The target is a bacterial R3H domain-containing protein.

Target sequence: MNETDHTRETTPQDAQAQAGEVDAQESSLSPLEEEGEIAADYIEELLDTADIDGDIDIEVRDGRTYVSVVAEDDDAELQALVGRDGETVDALQELARLAVLSATQRRSRLILDVAGHRDERASQLHTMADDAVARVRADGQPVHLPPLSAYERKIVHDAVAEAGLTSESEGDGADRHIVISAGA

Starting minibinder sequence: QPSASRKISLKMIKLFIFMMRPVFEPVFKVLSNSHGDDDESKIEEAFEQLDKVVEYAVKIIDGLEEARKNQ

A model of the two together, with the target as the first chain:
Amino acid sequence: MNETDHTRETTPQDAQAQAGEVDAQESSLSPLEEEGEIAADYIEELLDTADIDGDIDIEVRDGRTYVSVVAEDDDAELQALVGRDGETVDALQELARLAVLSATQRRSRLILDVAGHRDERASQLHTMADDAVARVRADGQPVHLPPLSAYERKIVHDAVAEAGLTSESEGDGADRHIVISAGA
Amino acid sequence: QPSASRKISLKMIKLFIFMMRPVFEPVFKVLSNSHGDDDESKIEEAFEQLDKVVEYAVKIIDGLEEARKNQ
């Protein structure tokens, strides 16, 4: 971040190599790489301000920037940035996207993950579905899951279908949840 | 919830201000350049953007406060 608009990197290019002299060559970074650096800088300053340790990784793949924040040892403070059902990491993602928009005038579709939340959540949902399937098979009674978002319900629905049972969404809004049963 | 758990530290205030930085200049610019009724929709859009950023910032601060209480 030290290369403000007044340093030697006055050339419009910015090479990544990072190890070498800081270049101001913006054209040496793709737009997606630029998004990653801006988002990472924003998140780093956020972590410093909050006094939270974390390491940031940037990857560009499949036309999208991925920014991941992890800790080497204890990630308990990073877990606070995940929040209930990921709503804090989702808010952080939106702030990072806004920082990119402000700096580049282009909307960003970057994905922010913290402490492996997105992968771990998917694993938890698969386990939740597997446990519910086992309970339905054991006593034949339908199982109601806690409220889940539309995306989370899709993960559970797919897992239940793979197990050969039936699932339906019930309820509205924040109460909408899945019911798993043996079938019609 | 105990009122002591609502104490706002200097760190959280600094964090809130930091999170608001990307929206400060755009919103201020709209408000400073607005002249009468023709700009009302721009003003509404600026307030909507500000409201969303505040919502995001509050969610993050609340999450950090909740984690501290559970330790």

Nothing was measured in a lab: all structures were computed, and each effect was judged by a predicted score for the interface.

## Variant 1

With asparagine in place of Phe18 and lysine in place of Pro22, both in the binder's first helix, this variant was inferior to the starting design by the score. Phe18 had lain against the target's Tyr42, Glu45 and Leu46, whereas asparagine only hydrogen-bonded to Thr49. Lys22 kept proline's contact with target Tyr42 and formed a salt bridge with Glu45, but left Leu98 and Ala99. The new polar links probably did not repay the lost nonpolar contact.

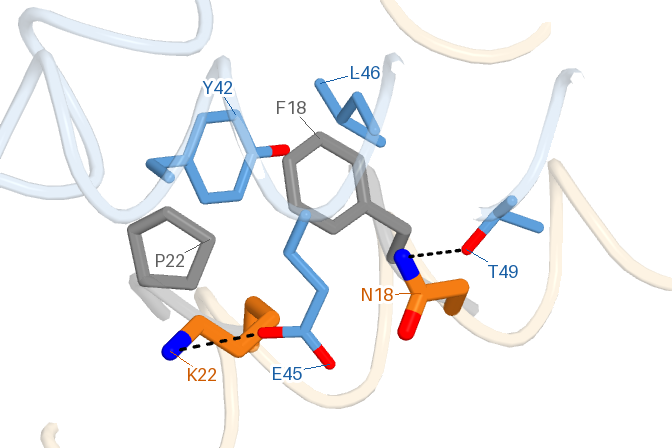
Asparagine in place of Phe18 and lysine in place of Pro22, with the old binder overlaid on the new pose, old side chains gray, new ones orange and target Tyr42, Glu45, Leu46 and Thr49 blue. These views use one predicted model apiece and draw its polar contacts as dashes; the discussion ignores those that don't recur across predictions.

## Variant 2

Threonine in place of Lys11 and glutamine in place of Met19, also in the first helix, proved far inferior. Lysine had reached the target's Thr49 and Ala50; the shorter threonine just grazed Thr49. Glutamine retained methionine's contact with target Leu95 but lost Leu46 and a backbone hydrogen bond involving Tyr42. An amide likely suits the space between two leucines poorly, though either mutation could have contributed.

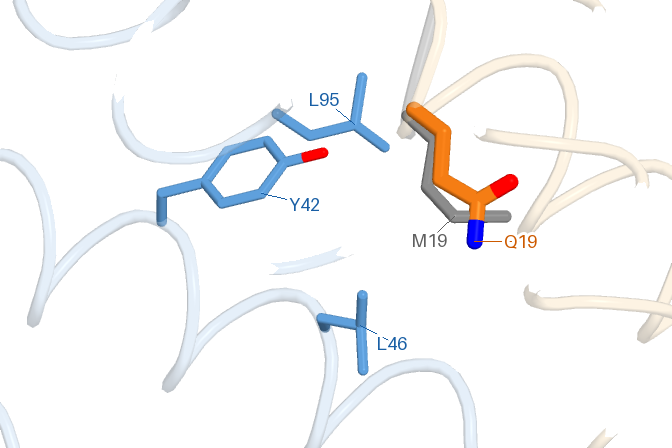
Glutamine in place of Met19, with target Tyr42, Leu46 and Leu95.

## Variant 3

The score rated arginine in place of Phe18, with glutamate in place of Lys59 in the second helix, inferior. Arg18 made a salt bridge with the target's Glu45 and a hydrogen bond to Thr49, but abandoned Tyr42 and Leu46. Glu59 touched target Ala91 while bringing a negative charge near Glu87. Both lost packing and repulsion are plausible causes.

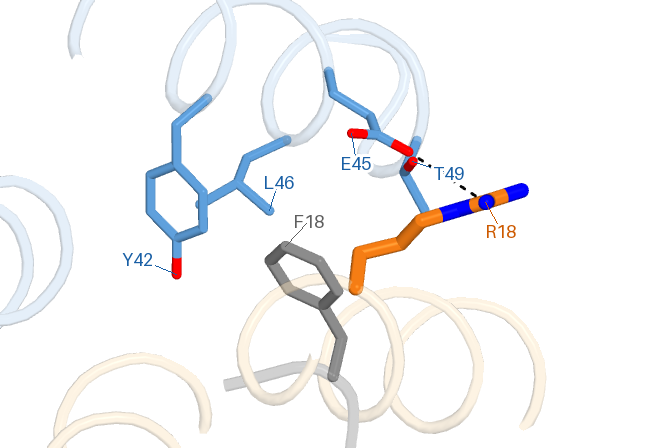
Arginine in place of Phe18, with target Tyr42, Glu45, Leu46 and Thr49.

## Variant 4

Asparagine in place of Phe18, now paired with phenylalanine in place of Gly63 in the second helix, was far inferior. Asn18 again traded the ring's contacts for a hydrogen bond to target Thr49. Where glycine had hardly met the target, Phe63 lay against Gly83, Arg84, Glu87 and Thr88. However, binder Pro22 lost target Leu98 and binder Leu64 lost Ala80, suggesting that the added bulk shifted the fit.

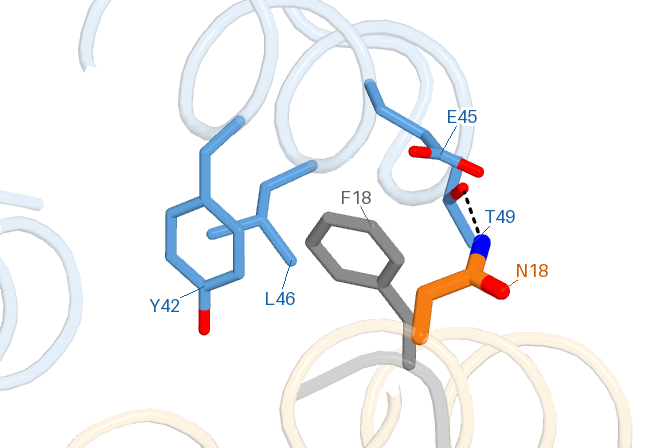
Asparagine in place of Phe18, beside target Tyr42, Glu45, Leu46 and Thr49.

## Variant 5

Valine in place of Pro26 in the first helix and valine in place of Ile60 in the second made a design superior by the score. Pro26 had lacked a consistent partner, but Val26 rested on the target's Ser102. The smaller Val60 kept target Thr88 and Leu92 while giving up Ala91 and Leu95. Binder Val23 also gained target Leu98, and binder Glu25 hydrogen-bonded to Ser102. Removing a proline may have let the helix settle, although neither mutation was tested alone. Both were carried forward in what became the current lead.

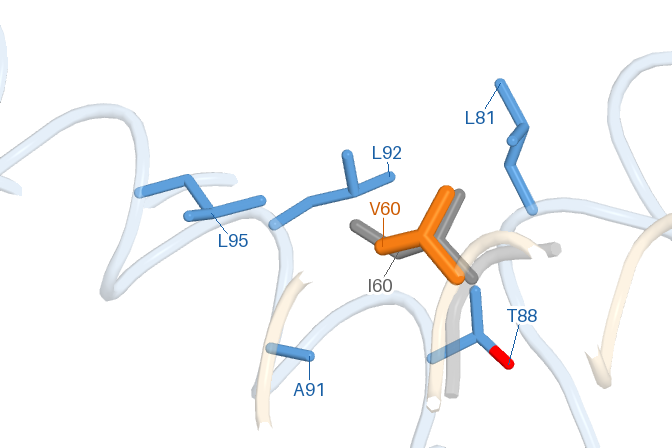
Valine in place of Ile60, with target Leu81, Thr88, Ala91, Leu92 and Leu95.

## Variant 6

Glutamine in place of both Phe18 and Met19 was far inferior to the current lead. Gln18 touched the target's Glu45 and hydrogen-bonded to Thr49, while Gln19 held only Leu95, so neither still engaged Tyr42 or Leu46. A salt bridge from binder Glu66 to target Arg84 also disappeared. Two amides were presumably poor cover for this hydrophobic patch.

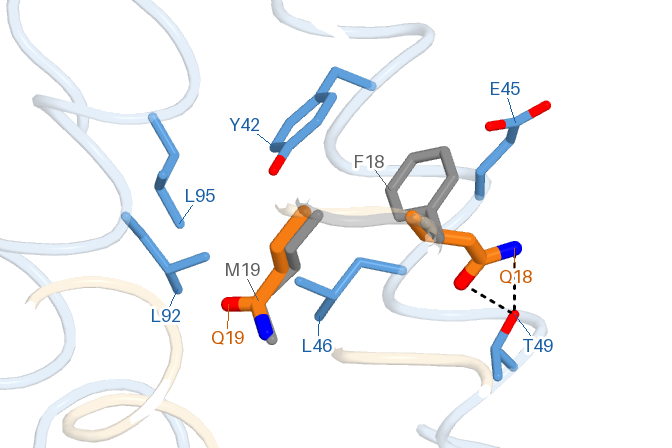
Glutamines in place of Phe18 and Met19, with target Tyr42, Glu45, Leu46, Thr49, Leu92 and Leu95.

## Variant 7

Tyrosine in place of Phe18 and leucine in place of Glu25, in the first helix, scored as inferior. Tyrosine preserved the ring's contacts and added hydrogen bonds to the target's Glu45 and Tyr42 backbone. Leu25 could not replace glutamate's hydrogen bond to target Ser102 and merely brushed it. That loss may explain the decline, or the tyrosine hydroxyl may have been costly to bury.

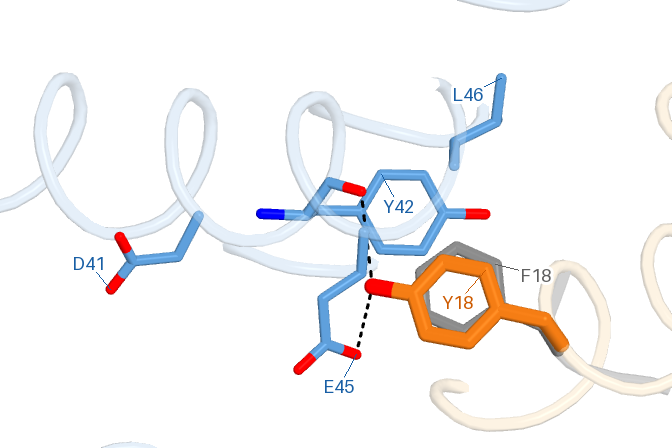
Tyrosine in place of Phe18, with target Asp41, Tyr42, Glu45 and Leu46.

## Variant 8

This variant put leucine in place of Phe18, arginine in place of Asn33 in the first helix and threonine in place of Ala57 in the second, and it was inferior. Leu18 met the same target residues as phenylalanine. Binder position 33 still had no lasting partner, and position 57 still only skimmed target Leu95. The contacts do not explain the decline.

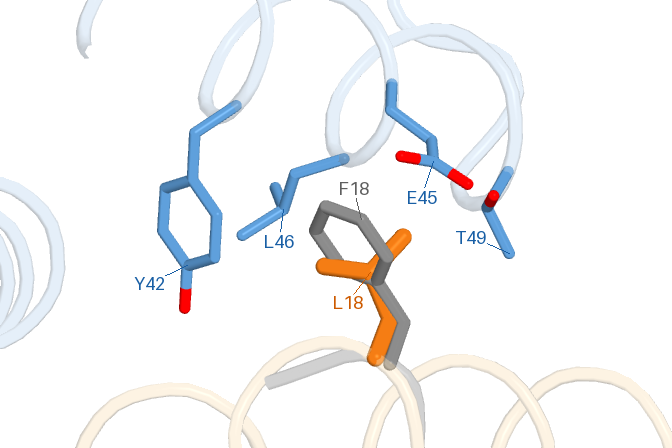
Leucine in place of Phe18, with target Tyr42, Glu45, Leu46 and Thr49.

## Variant 9

Leucine in place of Phe18, valine in place of Leu64 and glutamate in place of Gln71 left the score about level, and none was kept. Leu18 held the target's Glu45 and Leu46 but not Tyr42. In the second helix, position 64 moved from target Leu81 to Ala50 and Ile52, while the binder's terminal residue 71 stayed free. Binder Arg68 gained a hydrogen bond to the target's Asp51 backbone, but Val60 lost target Thr88 and Glu66 lost Arg84. Gains and losses may have balanced.

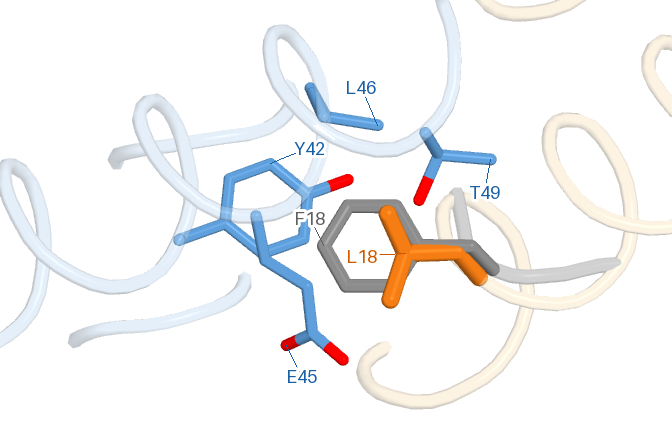
Leucine in place of Phe18, beside target Tyr42, Glu45, Leu46 and Thr49.

## Variant 10

Phenylalanine in place of Tyr56 and histidine in place of Lys59, both in the second helix, gave a far inferior score. Phe56 stayed on the target's Ala91 and Glu94 but lost Leu95. His59 exchanged lysine's contact with target Ala91 for hydrogen bonds to Glu87 and Thr88. Weaker coverage of Ala91 and Leu95 may have mattered, but it hardly explains so large a drop.

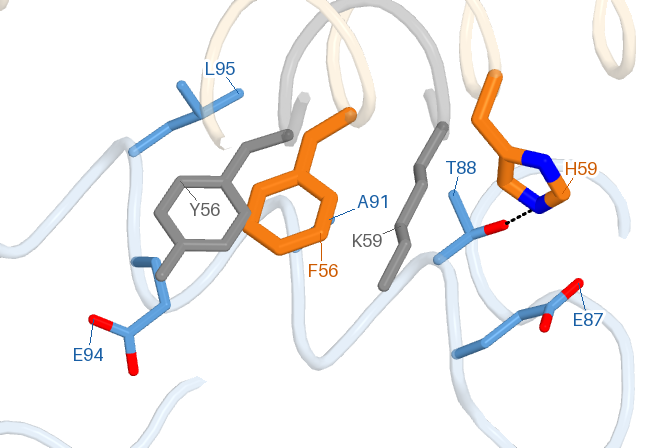
Phenylalanine in place of Tyr56 and histidine in place of Lys59, with target Glu87, Thr88, Ala91, Glu94 and Leu95.

## Variant 11

With leucine in place of Phe18 and arginine in place of Tyr56, the design was inferior. Leu18 missed the target's Tyr42, and binder Glu66 lost its bridge to Arg84. Arg56 kept tyrosine's target partners, Ala91, Glu94 and Leu95. Since Leu18 had also appeared in a level variant, suspicion falls partly on arginine, a flexible, charged substitute for a flat ring.

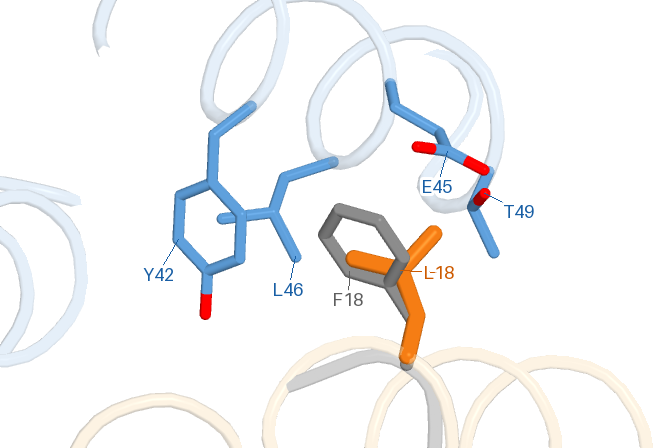
Leucine in place of Phe18, near target Tyr42, Glu45, Leu46 and Thr49.

## Variant 12

Aspartate in place of Phe18, together with valine in place of Gln49 in the binder's second helix, was far inferior by the score. Asp18 lost all the ring's packing and set its negative charge near the target's Glu45. Val49 gave up only a faint contact with target Leu98, so aspartate seems the likelier cause.

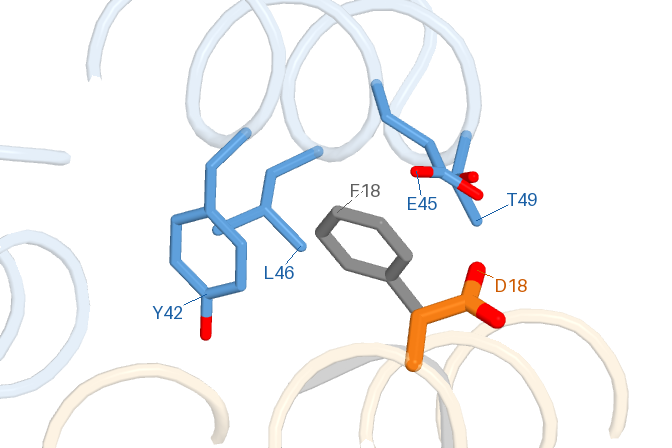
Aspartate in place of Phe18, with target Tyr42, Glu45, Leu46 and Thr49.

## Variant 13

Combining tyrosine in place of Phe18, arginine in place of Tyr56 and serine in place of Leu64 was far inferior. The binder could not be placed reliably, so no new contacts can be read. The original residues had covered the target around Leu46, Leu95 and Leu81, respectively, and making all three more polar may have disturbed too much at once.

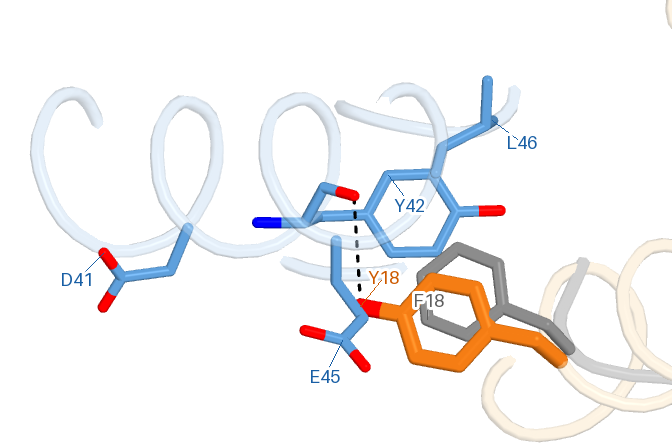
Tyrosine in place of Phe18, beside target Asp41, Tyr42, Glu45 and Leu46.

## Variant 14

The score was far inferior with threonine in place of Pro22 and serine in place of Lys59. Thr22 hydrogen-bonded to the target's Tyr42 and kept Leu98 but lost Ala99, while the short Ser59 scarcely reached Ala91. Binder Met19, Val23 and Val26 also lost interactions with target Tyr42, Leu98 and Ser102, respectively. Proline's compact ring may help seat this whole stretch of helix.

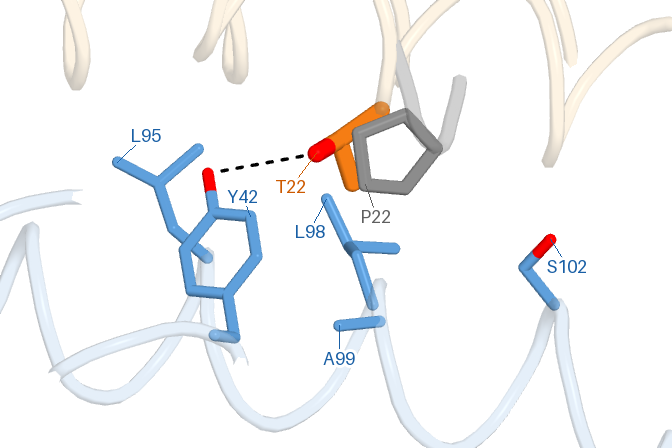
Threonine in place of Pro22, with target Tyr42, Leu95, Leu98, Ala99 and Ser102.

## Variant 15

Arginine in place of Lys11, with alanine in place of both Val23 and Val53, was superior to the current lead. Arg11 touched the target's Ala50 just as lysine had. The valines, one on each helix, had both pressed against target Leu98, which the alanines only grazed. Smaller side chains may have eased crowding, and alanine favors helices, but the contacts show no clear cause. All three mutations were carried into the new lead.

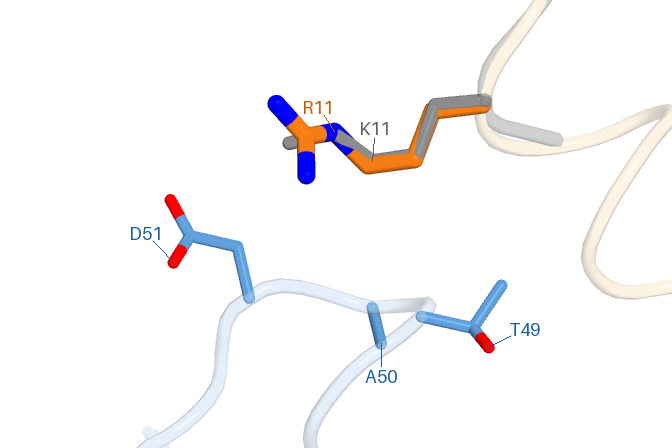
Arginine in place of Lys11, with target Thr49, Ala50 and Asp51.

## Variant 16

Asparagine in place of Lys14, in the first helix, and glutamine in place of Pro22 were together inferior to the current lead. Position 14 remained at the fringe of the target's Thr49. Gln22 kept target Tyr42 and Ala99 but lost Leu98, and the backbone hydrogen bond between binder Met19 and Tyr42 vanished again. A new salt bridge from binder Arg11 to target Asp51 apparently did not compensate.

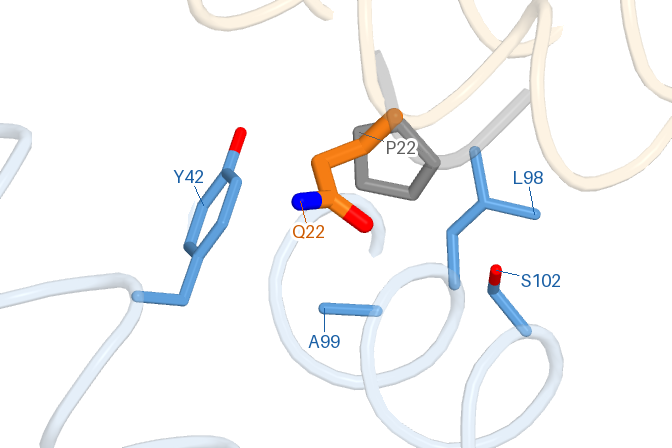
Glutamine in place of Pro22, with target Tyr42, Leu98, Ala99 and Ser102.

## Variant 17

Methionine in place of Phe18, isoleucine in place of Val26 and methionine in place of Lys59 scored about even, leaving the current lead unchanged. Met18 preserved contact with the target's Tyr42, Glu45 and Leu46, as a long nonpolar chain might. Ile26 added target Leu101 to Ser102, and Met59 added Glu87 to Ala91, without a net predicted benefit.

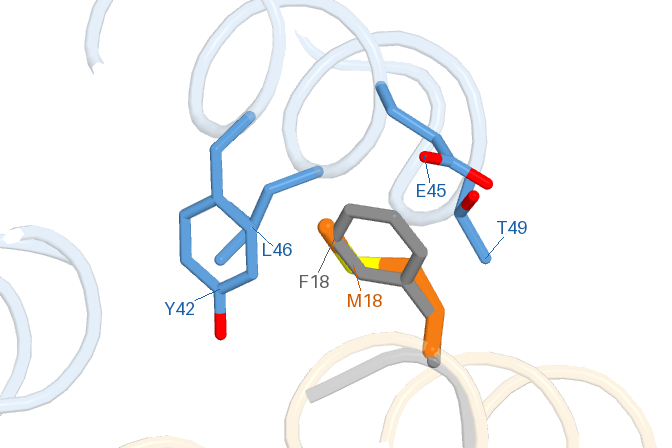
Methionine in place of Phe18, with target Tyr42, Glu45, Leu46 and Thr49.

## What the target wants

The best design was variant 15, far superior to the start by the score and with a confidently predicted interface. It carried Arg11, Ala23, Val26, Ala53 and Val60.

Final sequence: QPSASRKISLRMIKLFIFMMRPAFEVVFKVLSNSHGDDDESKIEEAFEQLDKAVEYAVKVIDGLEEARKNQ

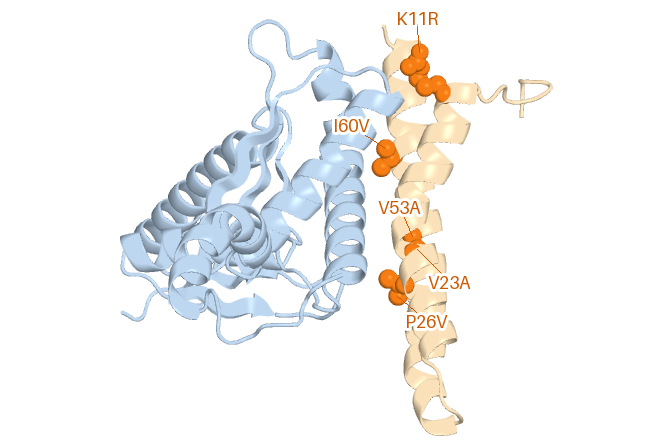
The final complex, with the target pale blue, the binder pale orange and side chains that differ from the start as orange spheres.

Mutations always came in groups, so individual preferences are inferred. On the binder's first helix, the predictions favor nonpolar Leu15, Phe18, Met19 and Pro22 over the target's Tyr42, Leu46, Leu95 and Leu98. Methionine, and in one setting leucine, was tolerated at position 18. On the second helix, they favor Tyr56 against target Ala91, Glu94 and Leu95, compact Val60 against Thr88 and Leu92, a long side chain at 59 and a nonpolar one at 64. Alanine sufficed at binder positions 23 and 53.

Around this core, the preferred design placed Arg11 by target Ala50, and Glu25, Val26 and Lys29 by Ser102. Binder Arg21, Glu45 and Glu66 formed salt bridges with target Glu45, Arg107 and Arg84, respectively.

The predictions disfavor polar or charged residues at binder positions 18, 19 and 22, even when they add hydrogen bonds, as well as acidic side chains beside the target's Glu45 or Glu87.